# Editing a nanobody against the RNA polymerase omega subunit

The target was the omega subunit of DNA-directed RNA polymerase from Shewanella frigidimarina: MARVTVEDAVNKIGNRFDMILVAARRARQIAVQGKEPMVDEMNDKPTVVALREIELGLVTSNTLDADERQTVREREAAEIAAVAAIAEGRVL

The starting binder was a nanobody: QVQLQESGGGLVQAGGSLRLSCAASGSTLSDYPVTWYRQAPGKQREWVATMNSDGRTQYASSVEGRFTLSRDNAKNTVYLQMNSLKPEDTAVYYCNLNLNGRHYWGQGTQVTVSS

Computed backbone of the complex, before any changes:
Amino acid sequence: MARVTVEDAVNKIGNRFDMILVAARRARQIAVQGKEPMVDEMNDKPTVVALREIELGLVTSNTLDADERQTVREREAAEIAAVAAIAEGRVL
Amino acid sequence: QVQLQESGGGLVQAGGSLRLSCAASGSTLSDYPVTWYRQAPGKQREWVATMNSDGRTQYASSVEGRFTLSRDNAKNTVYLQMNSLKPEDTAVYYCNLNLNGRHYWGQGTQVTVSS
């Protein structure tokens, strides 16, 4: 006799909420930040695109954190370079 | 430092074939997803194909059946075999490595398909 335990049911529900939150975060990267999709968009809404990326294992909470850290570092480096160029008079 | 180098682009007549290569140093390509994008002049960059870390592949509907991903782990290289090329495939092709959310890009290789 096969049956779903309470623990199994809770884990499935929790995983669905986590998936939706990860999908929403990824969808904002695509729609607002202009990040490249890693799958065919097929004229789908960004949240549908994000769900497909998650199903393929291309997106997780950890990959989003790492991508965000890289984006912040790149932005900070560009700001430092721009300030250095102004101080050296190259943009005036 | 992870570096990617695309190669294999060139000028080809419609209906012809090219094989693009994306060679990596500083990381192992087979452990991480590799994606090809392309960008034609004045257009947005467009997704072409992805090879997942487990070797599964996905293709844009515009190229499915004509383009094929493969890899050679000994050479740390992913290939994009492009057959039955059309003028619409003319673009700079970029390789992207998704190293656990850190993205590395090659410089791009030009593909030009004459009609």

The site spanned the target's K35–D40 loop, its E55, L56 and L58, and a helical stretch from T63 to E74. The nanobody met it with its framework and three binding loops, CDR1 to CDR3. Numbering is sequential along each chain, and residues are the binder's unless marked as the target's. All structures and outcomes here are computed predictions, untested by experiment.

## Step 1: N98Y and N100Y

The sequence containing N98Y and N100Y was predicted to bind far more loosely than the start. In CDR3, N98 had hydrogen-bonded to the backbone of target L58, while N100 grazed target N62, T63 and A66. The variant had no reliable pose, so crowding by the rings is only an inference.

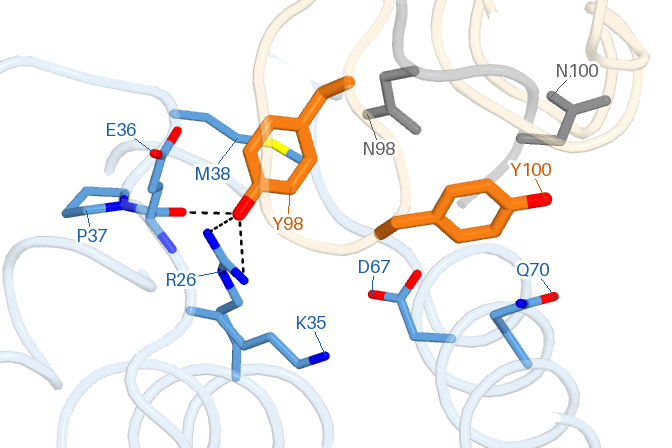
N98Y and N100Y near target E36, M38 and D67, with old side chains gray, new ones orange and target residues blue. Each close-up shows one of several predicted models, with close polar atoms joined by dashes; the text counts only contacts that most of the models share.

## Step 2: Q58R and R102K

Applied to the running best, still the start, Q58R and R102K strongly disfavored predicted binding. Q58 in CDR2 had rested against target L56, and R102 in CDR3 lay near the like-charged target R73. Lysine retained that charge and arginine added another, but no dependable pose emerged to show which mattered.

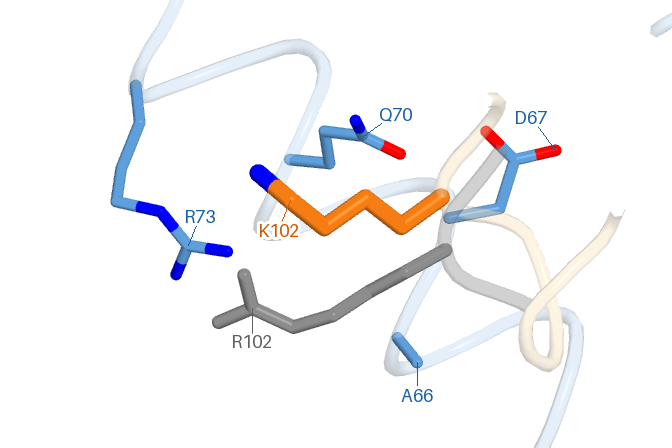
R102K, overlaid on the earlier pose, near target D67, Q70 and R73.

## Step 3: P33Y and R102W

P33Y with R102W was predicted to weaken binding greatly. P33 in CDR1 had fitted its compact ring against target L58, a contact that may leave little room for tyrosine. Tryptophan removed the positive charge near target R73 but added bulk, and the complex could not be placed with confidence.

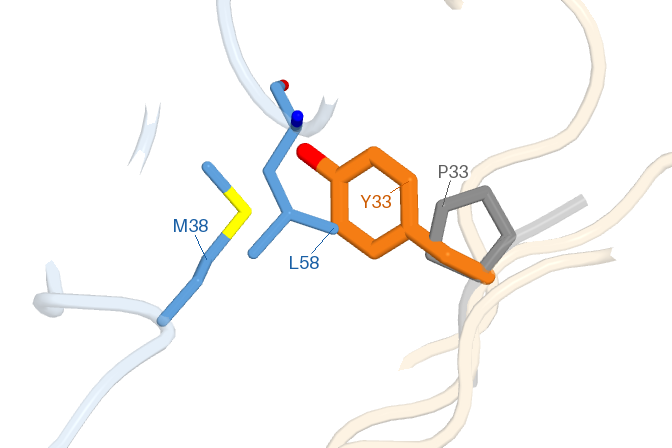
P33Y, overlaid on the earlier pose, near target M38 and L58.

## Step 4: N100Y and G101L

With N100Y and G101L applied, predicted binding was sharply reduced. G101 had shared a backbone-to-backbone hydrogen bond with target D67. Having no side chain, glycine allows close approaches and unusual turns, which leucine may have prevented, although the variant's pose was too uncertain to tell.

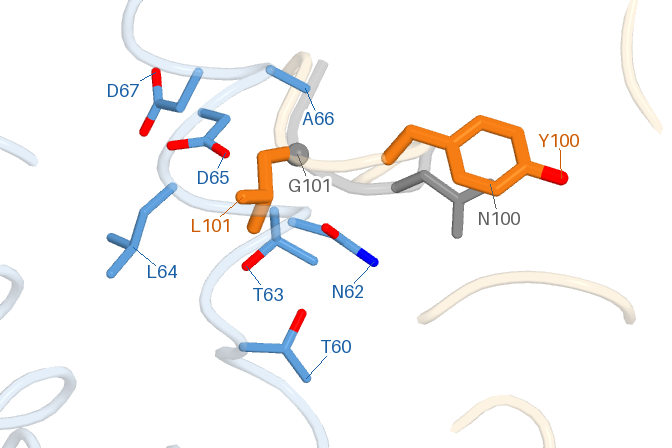
G101L and N100Y, overlaid on the earlier pose, near target T63, A66 and D67.

## Step 5: N98F and R102E

N98F and R102E severely weakened modelled binding, leaving no trustworthy pose. Phenylalanine could not supply the side-chain hydrogen bond that N98 had made to the backbone of target L58. Glutamate might have complemented target R73, but this helix also carries the acidic D67 and E74.

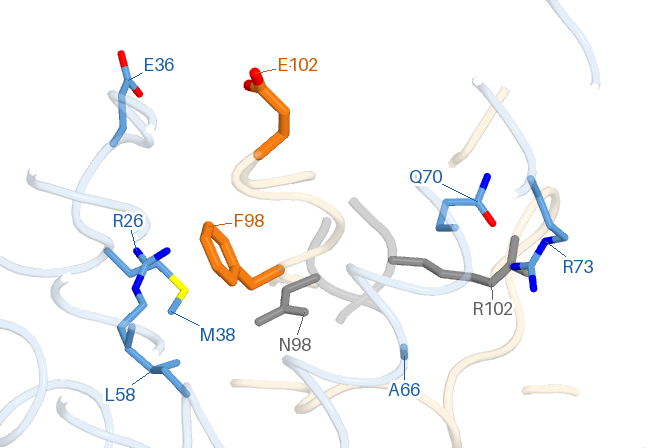
N98F and R102E near target M38, L58, Q70 and R73.

## Step 6: P33F and T50V

The sequence containing P33F and T50V was predicted to bind more loosely. Both original residues had touched target L58, and T50 in CDR2 also hydrogen-bonded to the backbone of target M38. Valine has threonine's shape without its hydroxyl, so a lost bond may have contributed, but the pose was uncertain.

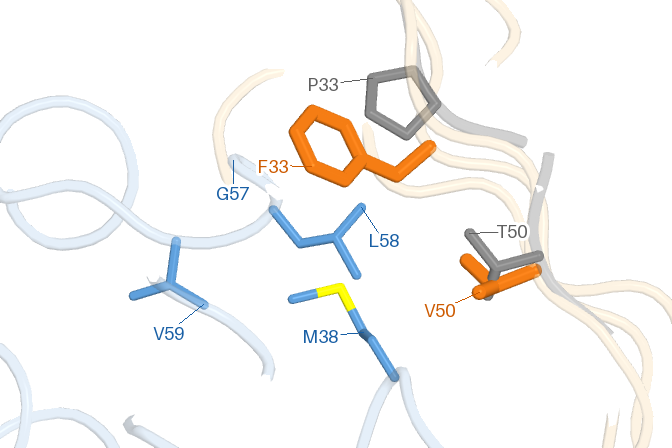
P33F and T50V near target M38 and L58.

## Step 7: G101K and R102E

Applied to the running best, G101K and R102E heavily disfavored computed binding. Lysine replaced the glycine bonded to target D67, and glutamate reversed the charge near target R73. Although both looked like possible charge partners, no credible pose resulted, perhaps because the loop needed its glycine.

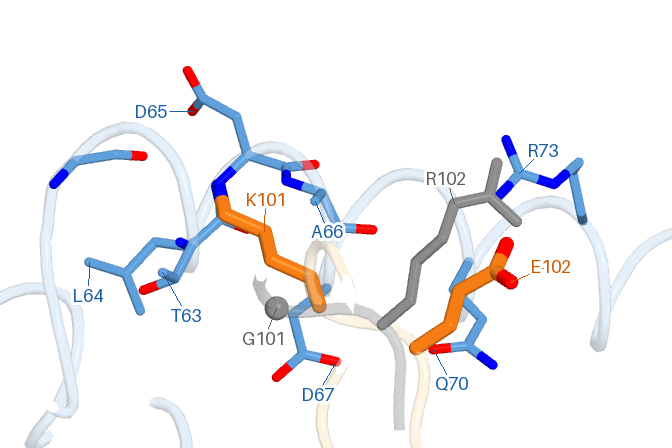
G101K and R102E, overlaid on the earlier pose, near target D67, Q70 and R73.

## Step 8: T35M and L99V

T35M with L99V was predicted to strengthen binding, and this design became the running best. T35 in CDR1 had made no lasting contact, whereas the longer, nonpolar M35 reached target M38. Position 99 in CDR3 had no stable contact before or after. The methionine pairing is a plausible explanation, though neither edit was tried alone.

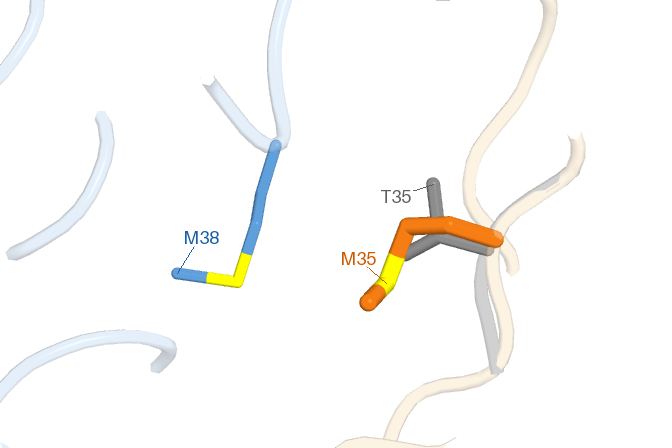
T35M beside target M38.

## Step 9: N100F and G101R

With N100F and G101R applied, predicted binding was greatly reduced. In the running best, both positions only brushed the helix around target T63 and A66. No reliable pose remained, suggesting that light contact need not mean spare room for large side chains.

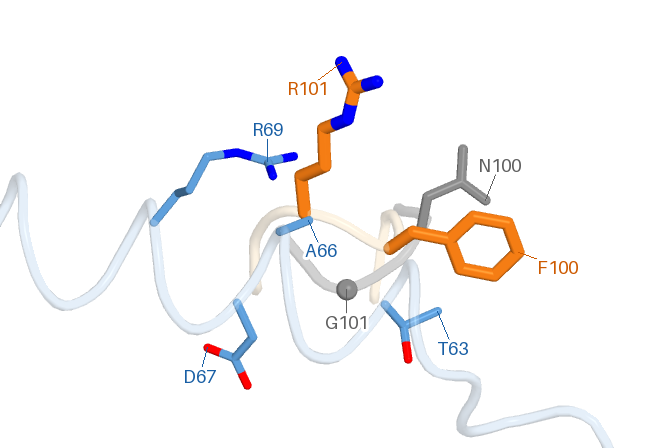
G101R and N100F, overlaid on the earlier pose, near target T63, A66 and D67.

## Step 10: T50Y and Q58K

T50Y and Q58K weakened modelled binding drastically. T50 had kept its hydrogen bond to the backbone of target M38, while Q58 now only skimmed target L56. Tyrosine holds its hydroxyl much farther out than threonine and probably could not substitute, though no convincing pose was available to inspect.

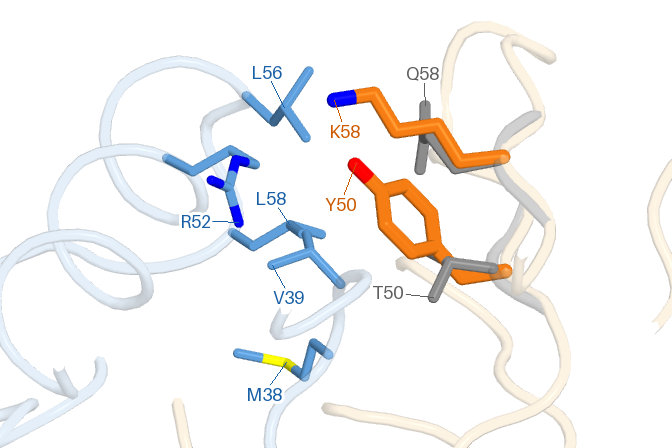
T50Y and Q58K, overlaid on the earlier pose, near target M38, L56 and L58.

## Step 11: T50I and N100L

The sequence containing T50I and N100L was predicted to bind much more loosely, without a settled pose. Isoleucine removed the hydroxyl available to the backbone of target M38, and leucine replaced an amide grazing target N62, T63 and A66. Added hydrophobicity apparently did not compensate for these polar groups.

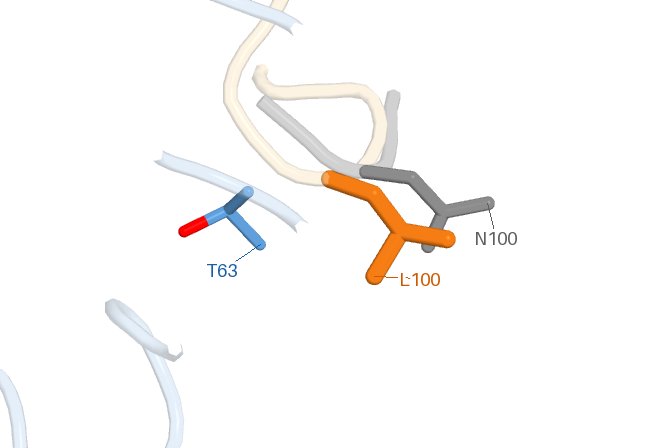
N100L, overlaid on the earlier pose, near target T63.

## Step 12: L29I and D54E

Applied to the running best, L29I and D54E favored predicted binding, and both were kept. Neither position, in CDR1 and CDR2 respectively, held a target contact before or after. Elsewhere, T50 regained contact with target L58, and R56 formed a salt bridge with target E55 and leaned on target L56. The edits may have shifted the loops, but their own contacts do not explain the gain.

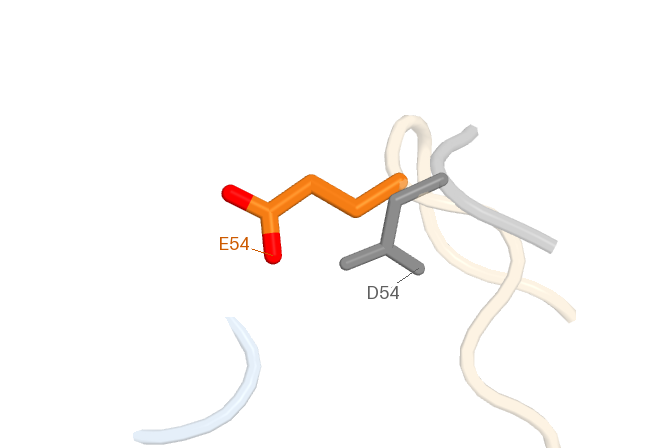
D54E, with no target residue close enough to be drawn.

## Step 13: Y59F and H103D

Y59F with H103D was predicted to strengthen binding greatly, giving a new running best. Y59 in CDR2 had grazed target D40, while F59 made no persistent contact. H103 in CDR3 had hydrogen-bonded through its backbone to target Q70, while D103 only brushed target E36.

The new contacts arose elsewhere in CDR3. N98 exchanged its bond to the backbone of target L58 for packing against target M38, and R102 gained a salt bridge with target D67, despite also nearing the positive target K35. A repositioned loop may explain the gain, which cannot be assigned to either edit.

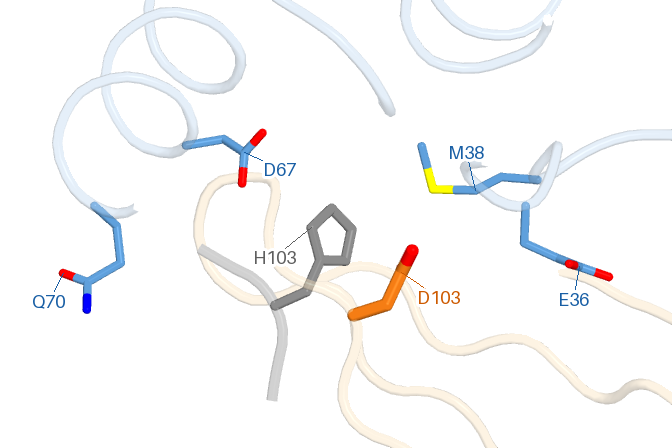
H103D near target E36, M38, D67 and Q70.

## Step 14: N100D and R102V

With N100D and R102V applied, predicted binding was reduced. R102 had formed salt bridges with target D67 and E74, hydrogen-bonded to target T71 and the D67 backbone, and lain against target Q70. Valine kept only the Q70 contact. Position 100 remained peripheral, and N52 gained packing against target L56. Losing the arginine's network probably mattered, although the new aspartate near an acidic helix may also have contributed.

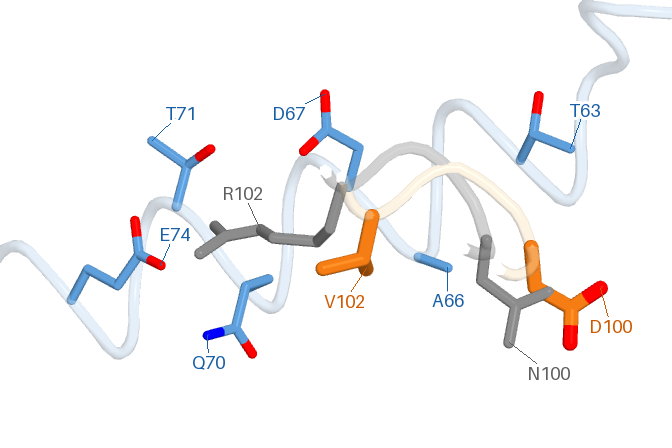
R102V and N100D near target D67, Q70, T71 and E74.

## Step 15: Q58S and N98F

Q58S and N98F greatly weakened modelled binding, and no dependable pose was found. Serine may have been too short to reach target L56 as Q58 had. N98 now lay against target M38, ordinarily a suitable partner for phenylalanine, but as in steps 1 and 5 a ring may not have fitted.

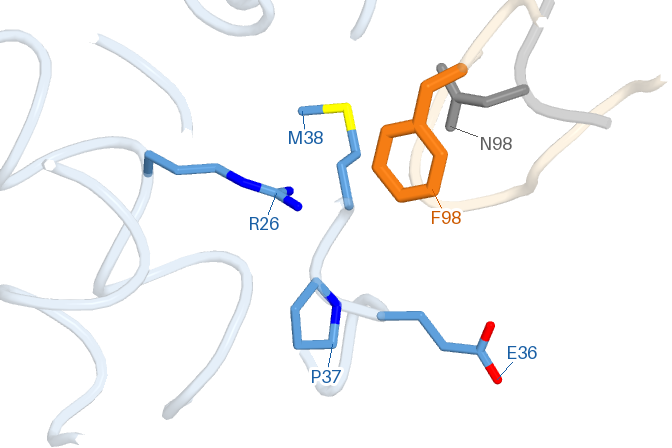
N98F near target E36, P37 and M38.

## Step 16: P33Y and N52D

The sequence containing P33Y and N52D was predicted to bind far more loosely. P33 had touched target L58, and N52 in CDR2 had hydrogen-bonded to the backbone of target L56. Aspartate lacks asparagine's donor group and brings negative charge to an acidic region, but without a reliable pose its effect could not be separated from tyrosine's bulk.

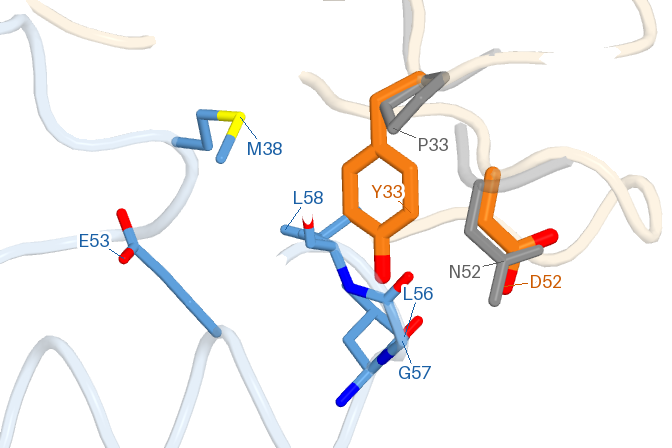
P33Y and N52D, overlaid on the earlier pose, near target E53, L56 and L58.

## Step 17: P33K and T50L

Applied to the running best, P33K and T50L strongly disfavored predicted binding, and the pose became uncertain. Both residues had flanked target L58. Lysine, like every replacement for P33, was larger than proline, and leucine gave up the hydroxyl that T50 offered the backbone of target M38.

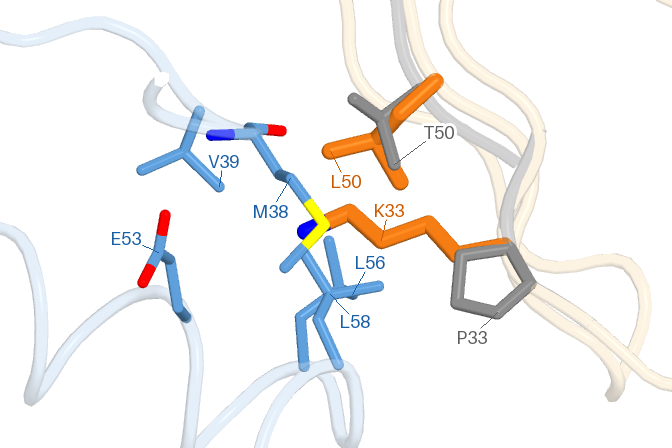
T50L and P33K, overlaid on the earlier pose, near target M38, L56 and L58.

## The final design

The best design came from step 13 and carried L29I, T35M, D54E, Y59F, L99V and H103D. It was predicted to bind far better than the start, with a confidently modelled interface.

Its sequence was: QVQLQESGGGLVQAGGSLRLSCAASGSTISDYPVMWYRQAPGKQREWVATMNSEGRTQFASSVEGRFTLSRDNAKNTVYLQMNSLKPEDTAVYYCNLNVNGRDYWGQGTQVTVSS

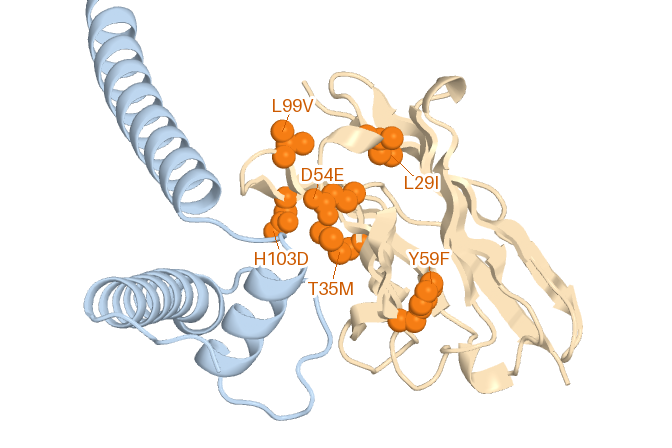
The final complex, with the target pale blue, the binder pale orange and side chains that differ from the start as orange spheres.

## What this target wants from a binder

The predictions favor an aromatic framework against the target's E36–D40 stretch. Y37 and W105 rested on target E36 and W47 on target M38 to D40, with Y37 and W47 also hydrogen-bonding to the backbone; none of the three was varied. Around target M38, L56 and L58, the favored residues were a flexible, nonpolar M35, a compact P33, and the polar T50, N52, Q58 and N98, with T50 and N52 bonding to the target's backbone. Two arginines met the target's acids: R56 paired with target E55, and R102 with target D67 and E74.

The predictions argue against enlarging P33 or G101, placing rings at 98 or 100, and replacing T50, Q58 or R102. Because edits came in pairs, these cautions are inferences. Every predicted gain came from editing positions that had little or no side-chain contact with the target, leaving the established contact residues in place.